# Tuning a nanobody against a MarR family regulator

The starting design was a 116-residue nanobody that could not be placed on its target with any confidence. That target was a MarR family transcriptional regulator from Atopobiaceae, or possibly one domain of it.

Target sequence: MPRTARKAGDGPRRLTKTEIAILAYVGEHEGEGCSKSAIAESLGRNVKTIDRLVSALRADGLLVVEPRWAENGGQLASCYRLARAK

Starting nanobody: EVQLVESGGGLVQAGGSLRLSCAASGSSLDIALIGWYRQAPGKQRVVVASITSDGETSYSNSVKGRFTISRDNAKNTVYLQMNSLKPEDTAVYYCWLISNTPPLYWGQGTQVTVSS

Predicted complex (target, then binder):
Amino acid sequence: MPRTARKAGDGPRRLTKTEIAILAYVGEHEGEGCSKSAIAESLGRNVKTIDRLVSALRADGLLVVEPRWAENGGQLASCYRLARAK
Amino acid sequence: EVQLVESGGGLVQAGGSLRLSCAASGSSLDIALIGWYRQAPGKQRVVVASITSDGETSYSNSVKGRFTISRDNAKNTVYLQMNSLKPEDTAVYYCWLISNTPPLYWGQGTQVTVSS
Repeated sequence: MPRTARKAGDGPRRLTKTEIAILAYVGEHEGEGCSKSAIAESLGRNVKTIDRLVSALRADGLLVVEPRWAENGGQLASCYRLARAK
Repeated sequence: EVQLVESGGGLVQAGGSLRLSCAASGSSLDIALIGWYRQAPGKQRVVVASITSDGETSYSNSVKGRFTISRDNAKNTVYLQMNSLKPEDTAVYYCWLISNTPPLYWGQGTQVTVSS
């Protein structure tokens, strides 16, 4: 979207170090498939913590879920990629 | 708002060198991580190198010892020095940037072609 005026207080929130690590991991593994479990294992974090942070990053428009499908039509585990700026 | 401008790509013979630059412009940029990835035709993007705000670097195994990432904090510019280039290094190279605040930023890419 081109510019529109924004109200004071609508600025972006500061990301935590763990959120930055998630984004770095996803960016480094685009094209390889990355699940929440893989992220959690790589970062040494609890999967529930990763789930909450991924949800927050998706809500902020920073991560996109890419659904994956087997040839038989069954859904494979989703993976994540970084959202692209236009 | 931040813009990323890549430069330095081109055609080079195998064994040659290129230096890519990614200049980040915009107000109040607080970089957490900036890096390079590449995409060859018909292939998925793969990470090449990254550098954190603390200066920690990471390289893919395919480029270790040949490529060096560095940054100039005064200019908000990141460099990728590519030595001993091989034809398999042929790709579009993109820089990407994670700031400490959203959004994320991506460059438009610069073509590197290595002929044998």

All structures and outcomes here were computed, and none was measured. Numbering runs sequentially along each chain, without an antibody scheme. Each round mutated the best nanobody so far, called the reference.

## Round 1

The mutation was L to W at position 104, in CDR3, where the leucine had no assignable contacts. Following this change, predicted binding was reduced. The variant also lacked a reliable placement, leaving the loss unexplained, and the starting design remained the reference.

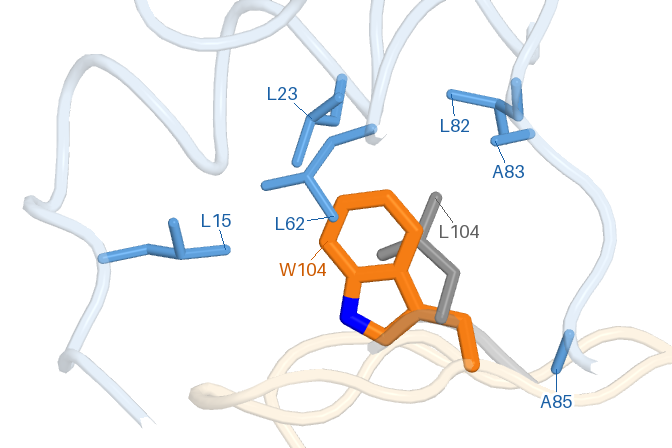
L to W at position 104, with the old side chain gray, the new one orange, and target residues including L23, L62 and L82 blue. Dashes in these pictures mark polar contacts in a single prediction; the text follows the consensus of the predictions, so the two can differ.

## Round 2

Next came I to Q at position 98 and T to I at position 101, both CDR3 sites without known partners. When they were introduced, modelled binding was weakened. The binding mode stayed uncertain, so no contact explained the result, and both were dropped.

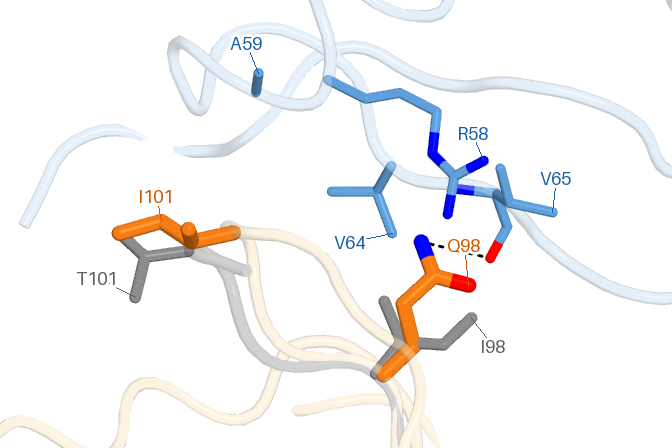
I to Q at position 98 and T to I at position 101, with the old binder laid onto the new pose near target R58, A59, V64 and V65.

## Round 3

S to R at position 58, in CDR2, came with L to M at position 104. Neither old residue had dependable contacts. The variant's predicted affinity rose above the starting design's, and it became the reference.

A credible complex now emerged. Binder R58 lay against target A24, Y25 and E28, forming a salt bridge with E28, while binder M104 met target L62 and L82. Charge pairing and hydrophobic packing could each have helped.

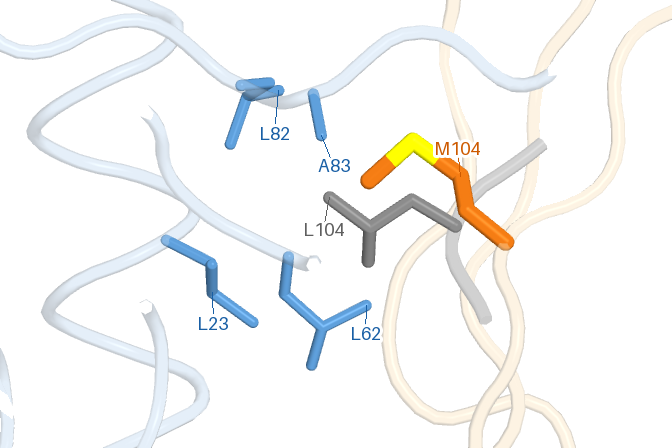
L to M at position 104, with target L23, L62, L82 and A83.

## Round 4

This round combined D to W at position 30, in CDR1, with Y to D at position 59, in CDR2. D30 had a salt bridge to target R14, and Y59 grazed target E28. Following the pair, predicted binding was reduced, and the reference stood.

The variant had no trustworthy placement. Losing the salt bridge or putting an acid near target E28 might have been responsible.

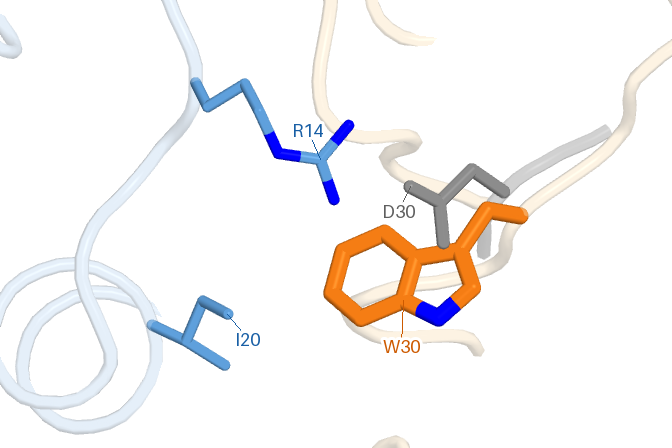
D to W at position 30, with the variant laid onto the earlier pose beside target R14 and I20.

## Round 5

Y to F at position 59 removed the hydroxyl from a ring that only brushed target E28. With this mutation, modelled binding was essentially unchanged, so the tyrosine stayed. Phenylalanine made the same faint contact, suggesting that the hydroxyl contributed little.

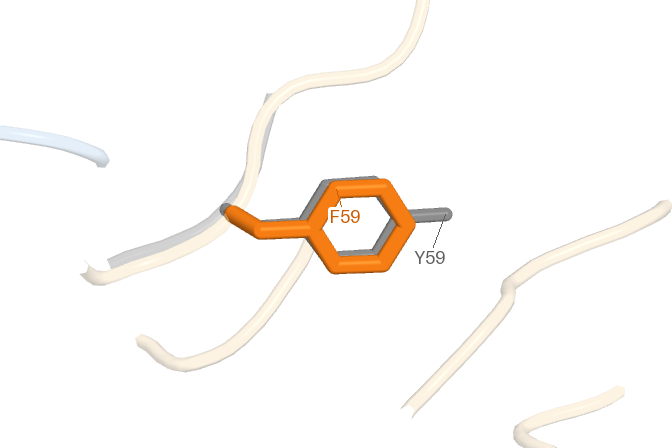
Y to F at position 59, with no target residue close enough to draw.

## Round 6

N to M at position 100 changed a CDR3 residue that rested on target R14 and shared a backbone-to-backbone hydrogen bond with target L15. The variant's computed affinity rose above the reference's, and M100 was carried forward.

Methionine kept both interactions and also reached target I20. A longer, more flexible side chain may have fitted better alongside R14, although the added contact was not necessarily the cause.

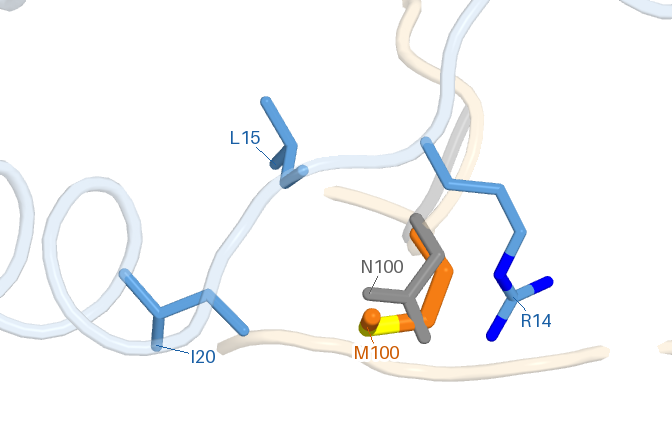
N to M at position 100, with target R14, L15 and I20.

## Round 7

R to I at position 58 was paired with T to N at position 101. R58 had contacted target A24 and Y25 and bridged to E28, while T101 touched target P12 and R14. Following these mutations, predicted binding was greatly reduced, and neither was kept.

The complex became uncertain. Isoleucine cannot replace arginine's charge or reach, a plausible cause, though the change at 101 may have contributed.

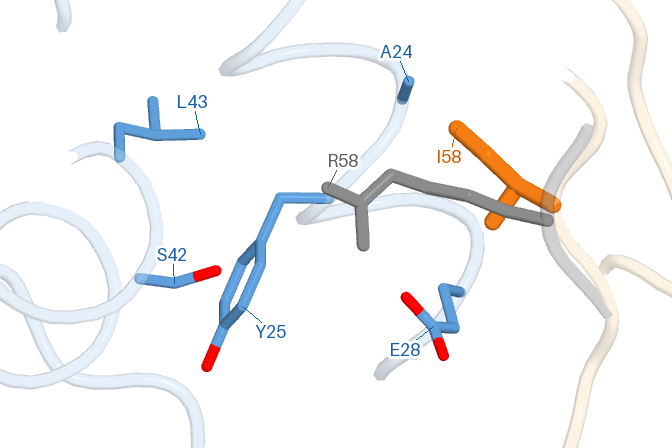
R to I at position 58, with the variant laid onto the earlier pose near target A24, Y25 and E28.

## Round 8

The mutations were D to E at position 30 and A to V at position 32. In this stretch of CDR1, D30 paired with target R14 and A32 sat against target I20. When both were introduced, modelled binding was severely weakened, and the reference stood.

No reliable arrangement remained. Branched valine may have crowded I20, but this round alone could not separate that from lengthening the acid.

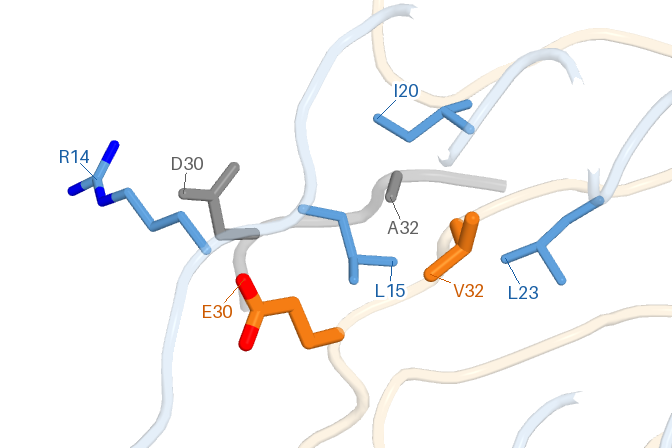
A to V at position 32 and D to E at position 30, with target R14, L15, I20 and L23.

## Round 9

L to E at position 33, in CDR1, accompanied Y to E at position 59. L33 had nestled against target L23 and A24, while Y59 skimmed target E28. The variant's predicted affinity sank far below the reference's, and it was discarded.

Its placement was unresolved. Burying a carboxylate against a nonpolar helix surface would be costly, and the other new acid might have repelled target E28.

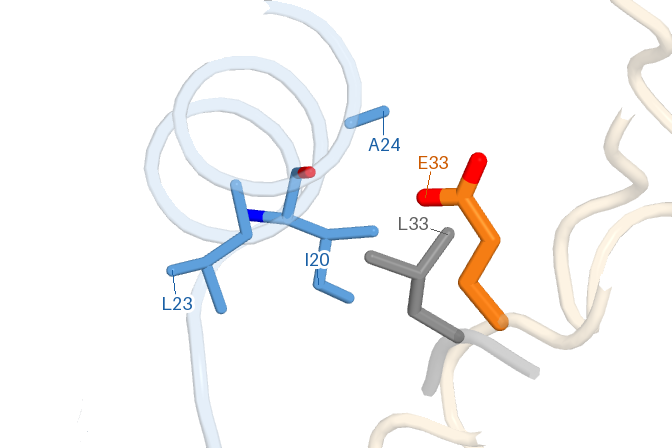
L to E at position 33, with target I20, L23 and A24.

## Round 10

A to W at position 32 replaced the methyl group resting on target I20. Following this mutation, computed binding was sharply reduced, so alanine stayed.

The nanobody no longer had a convincing position. Together with the valine result, this suggested that there was little spare room against the target helix.

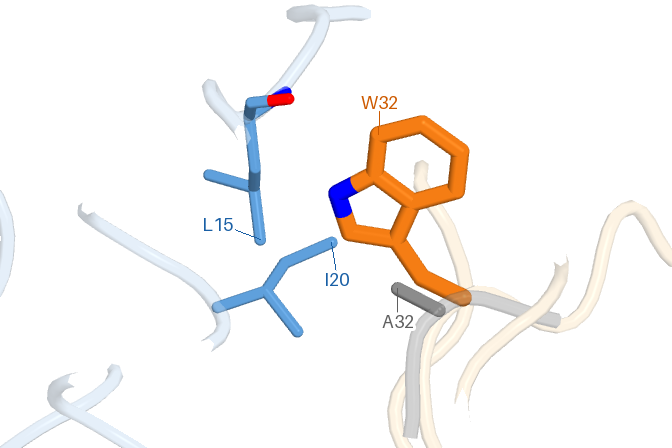
A to W at position 32, with target L15 and I20.

## Round 11

T to L at position 101 came with P to S at position 102. T101 had touched target P12 and R14, and P102 target L62. When the pair entered the reference, predicted binding was essentially unchanged, and neither was adopted.

L101 kept threonine's partners, and S102 met target L15. Binder M104 gained contact with target L62 while losing L82. These rearrangements apparently brought no net benefit.

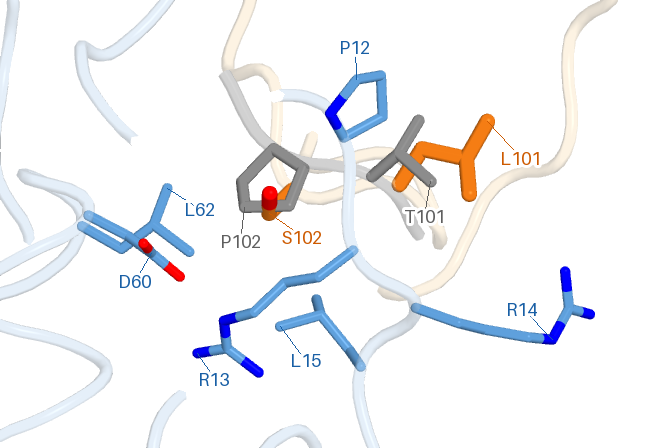
T to L at position 101 and P to S at position 102, with target P12, R14, L15 and L62.

## Round 12

This round made I to L at position 98 and P to F at position 102. Both old residues contacted target L62, and I98 also reached target L23. The variant's expected affinity fell below that of the reference, which was retained.

L98 touched target L15 and L62 but lost L23, while F102 spread across target R13, L15, D60 and L62. The lost helix contact or the ring's bulk may have outweighed the new packing.

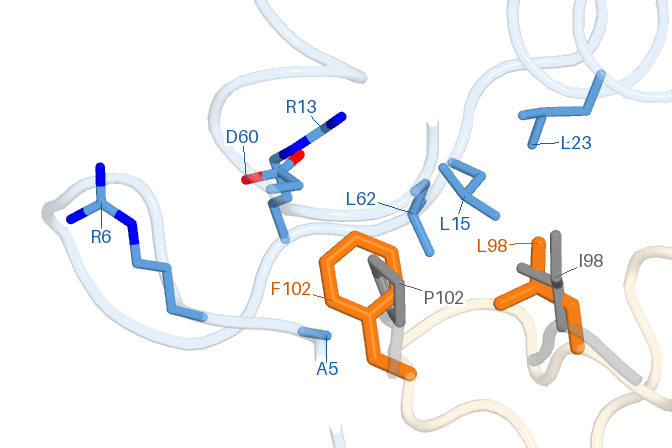
P to F at position 102 and I to L at position 98, with target R13, L15, L23, D60 and L62.

## Round 13

P to A at position 102 was combined with P to R at position 103. P102 had leaned on target L62, whereas P103 had no consistent partner. Following these mutations, predicted binding was greatly enhanced, giving a new reference.

A102 settled against target L15 and D60, R103 made no lasting contact, and binder T101 lost target R14. Those contacts hardly explained so large a gain. Replacing consecutive prolines may have let CDR3 adopt a better shape, but neither mutation was tested alone.

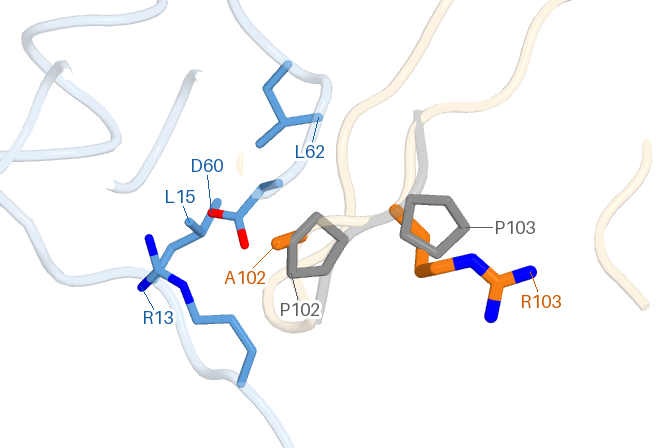
P to A at position 102 and P to R at position 103, with target R13, L15, D60 and L62.

## Round 14

D to E at position 30 was paired with S to T at position 53, in CDR2. D30 had bridged to target R14, and S53 just grazed target I20. With both introduced, modelled binding was essentially unchanged, and the reference stood.

Both contacts persisted, although framework Q44 lost its hydrogen bond to target R81. Either acid seemed acceptable at 30, pointing toward valine as the problem in round 8.

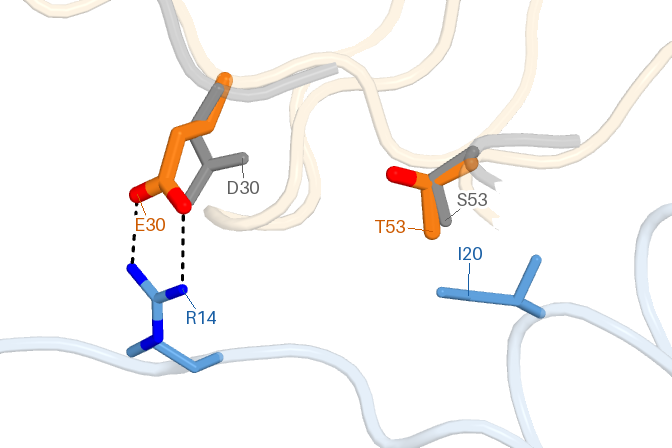
D to E at position 30 and S to T at position 53, with target R14 and I20.

## Round 15

L to N at position 33 altered the side chain lying against target L23 and A24. The variant's computed affinity dropped far below the reference's, so leucine was kept.

No dependable complex was found. Since a neutral polar residue was enough to do this, the site probably needed hydrophobic packing.

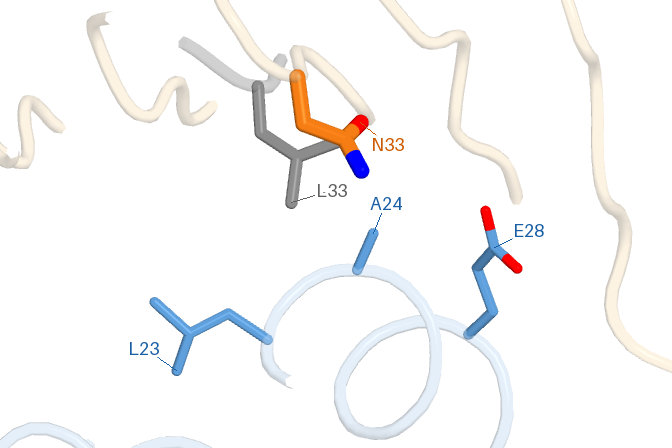
L to N at position 33, with target L23, A24 and E28.

## Round 16

S to T at position 99 accompanied M to Q at position 100. S99 had brushed target L15, while M100 contacted target R14 and I20 and hydrogen-bonded to the L15 backbone. Following the pair, predicted binding was about the same, and neither was retained.

T99 still only brushed L15. Q100 kept R14 and the backbone bond but lost I20, suggesting that this contact was dispensable.

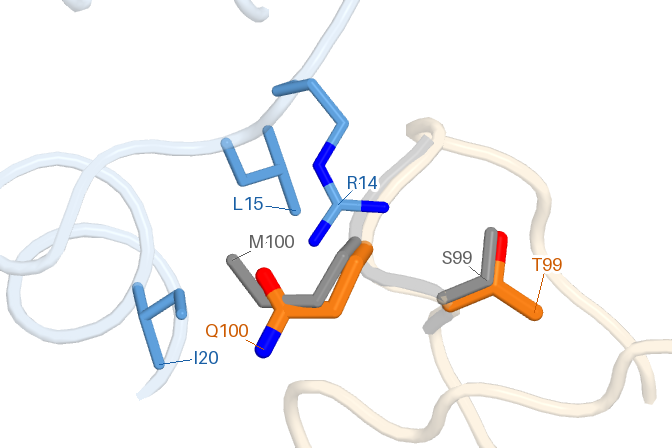
M to Q at position 100 and S to T at position 99, with target R14, L15 and I20.

## Round 17

M to R at position 100 again replaced the methionine engaging target R14, L15 and I20. When arginine was introduced, modelled binding was left essentially unchanged, and methionine stayed.

R100 preserved the packing and backbone bond despite bringing a positive charge near target R14. Its long aliphatic stem probably stood in for methionine.

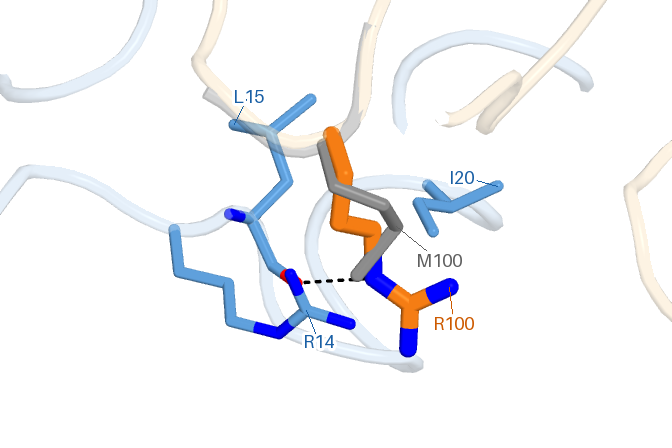
M to R at position 100, with target R14, L15 and I20.

## Round 18

D to G at position 54, in CDR2, came with S to T at position 99. D54 had a salt bridge to target K17, and S99 lightly touched target L15. The variant's predicted affinity stayed roughly level with the reference's, and it was not adopted.

G54 had no stable partner, while T99 kept the glancing contact. The salt bridge apparently added little, as is common for charge pairs exposed to water.

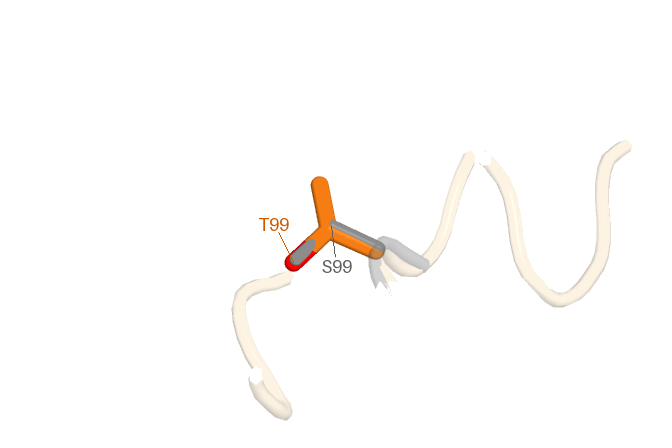
S to T at position 99, with no target residue close enough to draw.

## The resulting design and what the target wants

The best design came from round 13, with a confidently modelled interface and far better predicted binding than the start. Its new residues were R58, M100, A102, R103 and M104.

Final nanobody: EVQLVESGGGLVQAGGSLRLSCAASGSSLDIALIGWYRQAPGKQRVVVASITSDGETRYSNSVKGRFTISRDNAKNTVYLQMNSLKPEDTAVYYCWLISMTARMYWGQGTQVTVSS

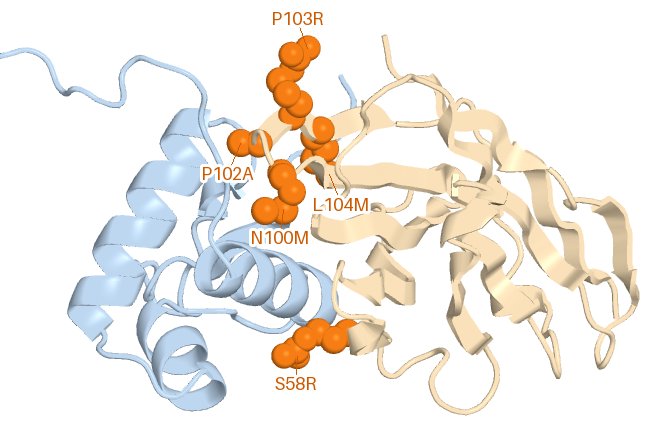
The whole final complex, with the target pale blue, the binder pale orange and side chains that differ from the start as orange spheres.

The predictions favored close nonpolar packing on the target helix carrying I20, L23 and A24. On the binder, that meant a small alanine at 32, a hydrophobic leucine at 33 and probably isoleucine at 98. Around this core, they favored arginine at binder position 58 facing target E28 and an acid at 30 facing target R14, although both were only changed in pairs.

In CDR3, they favored a long, flexible side chain at 100, with its backbone bonded to target L15, and alanine and arginine together in place of the prolines at 102 and 103. Other modelled contacts went untested, including binder W96 on target L82, framework W106 on target R84 and A85, and salt bridges from framework R45 and K64 to target E30 and E28, respectively.

The predictions argued most clearly against bulk at binder position 32 and polarity at 33. With less certainty, they also disfavored removing the charges at 30 and 58, placing an acid at 59, or putting a large ring at 102.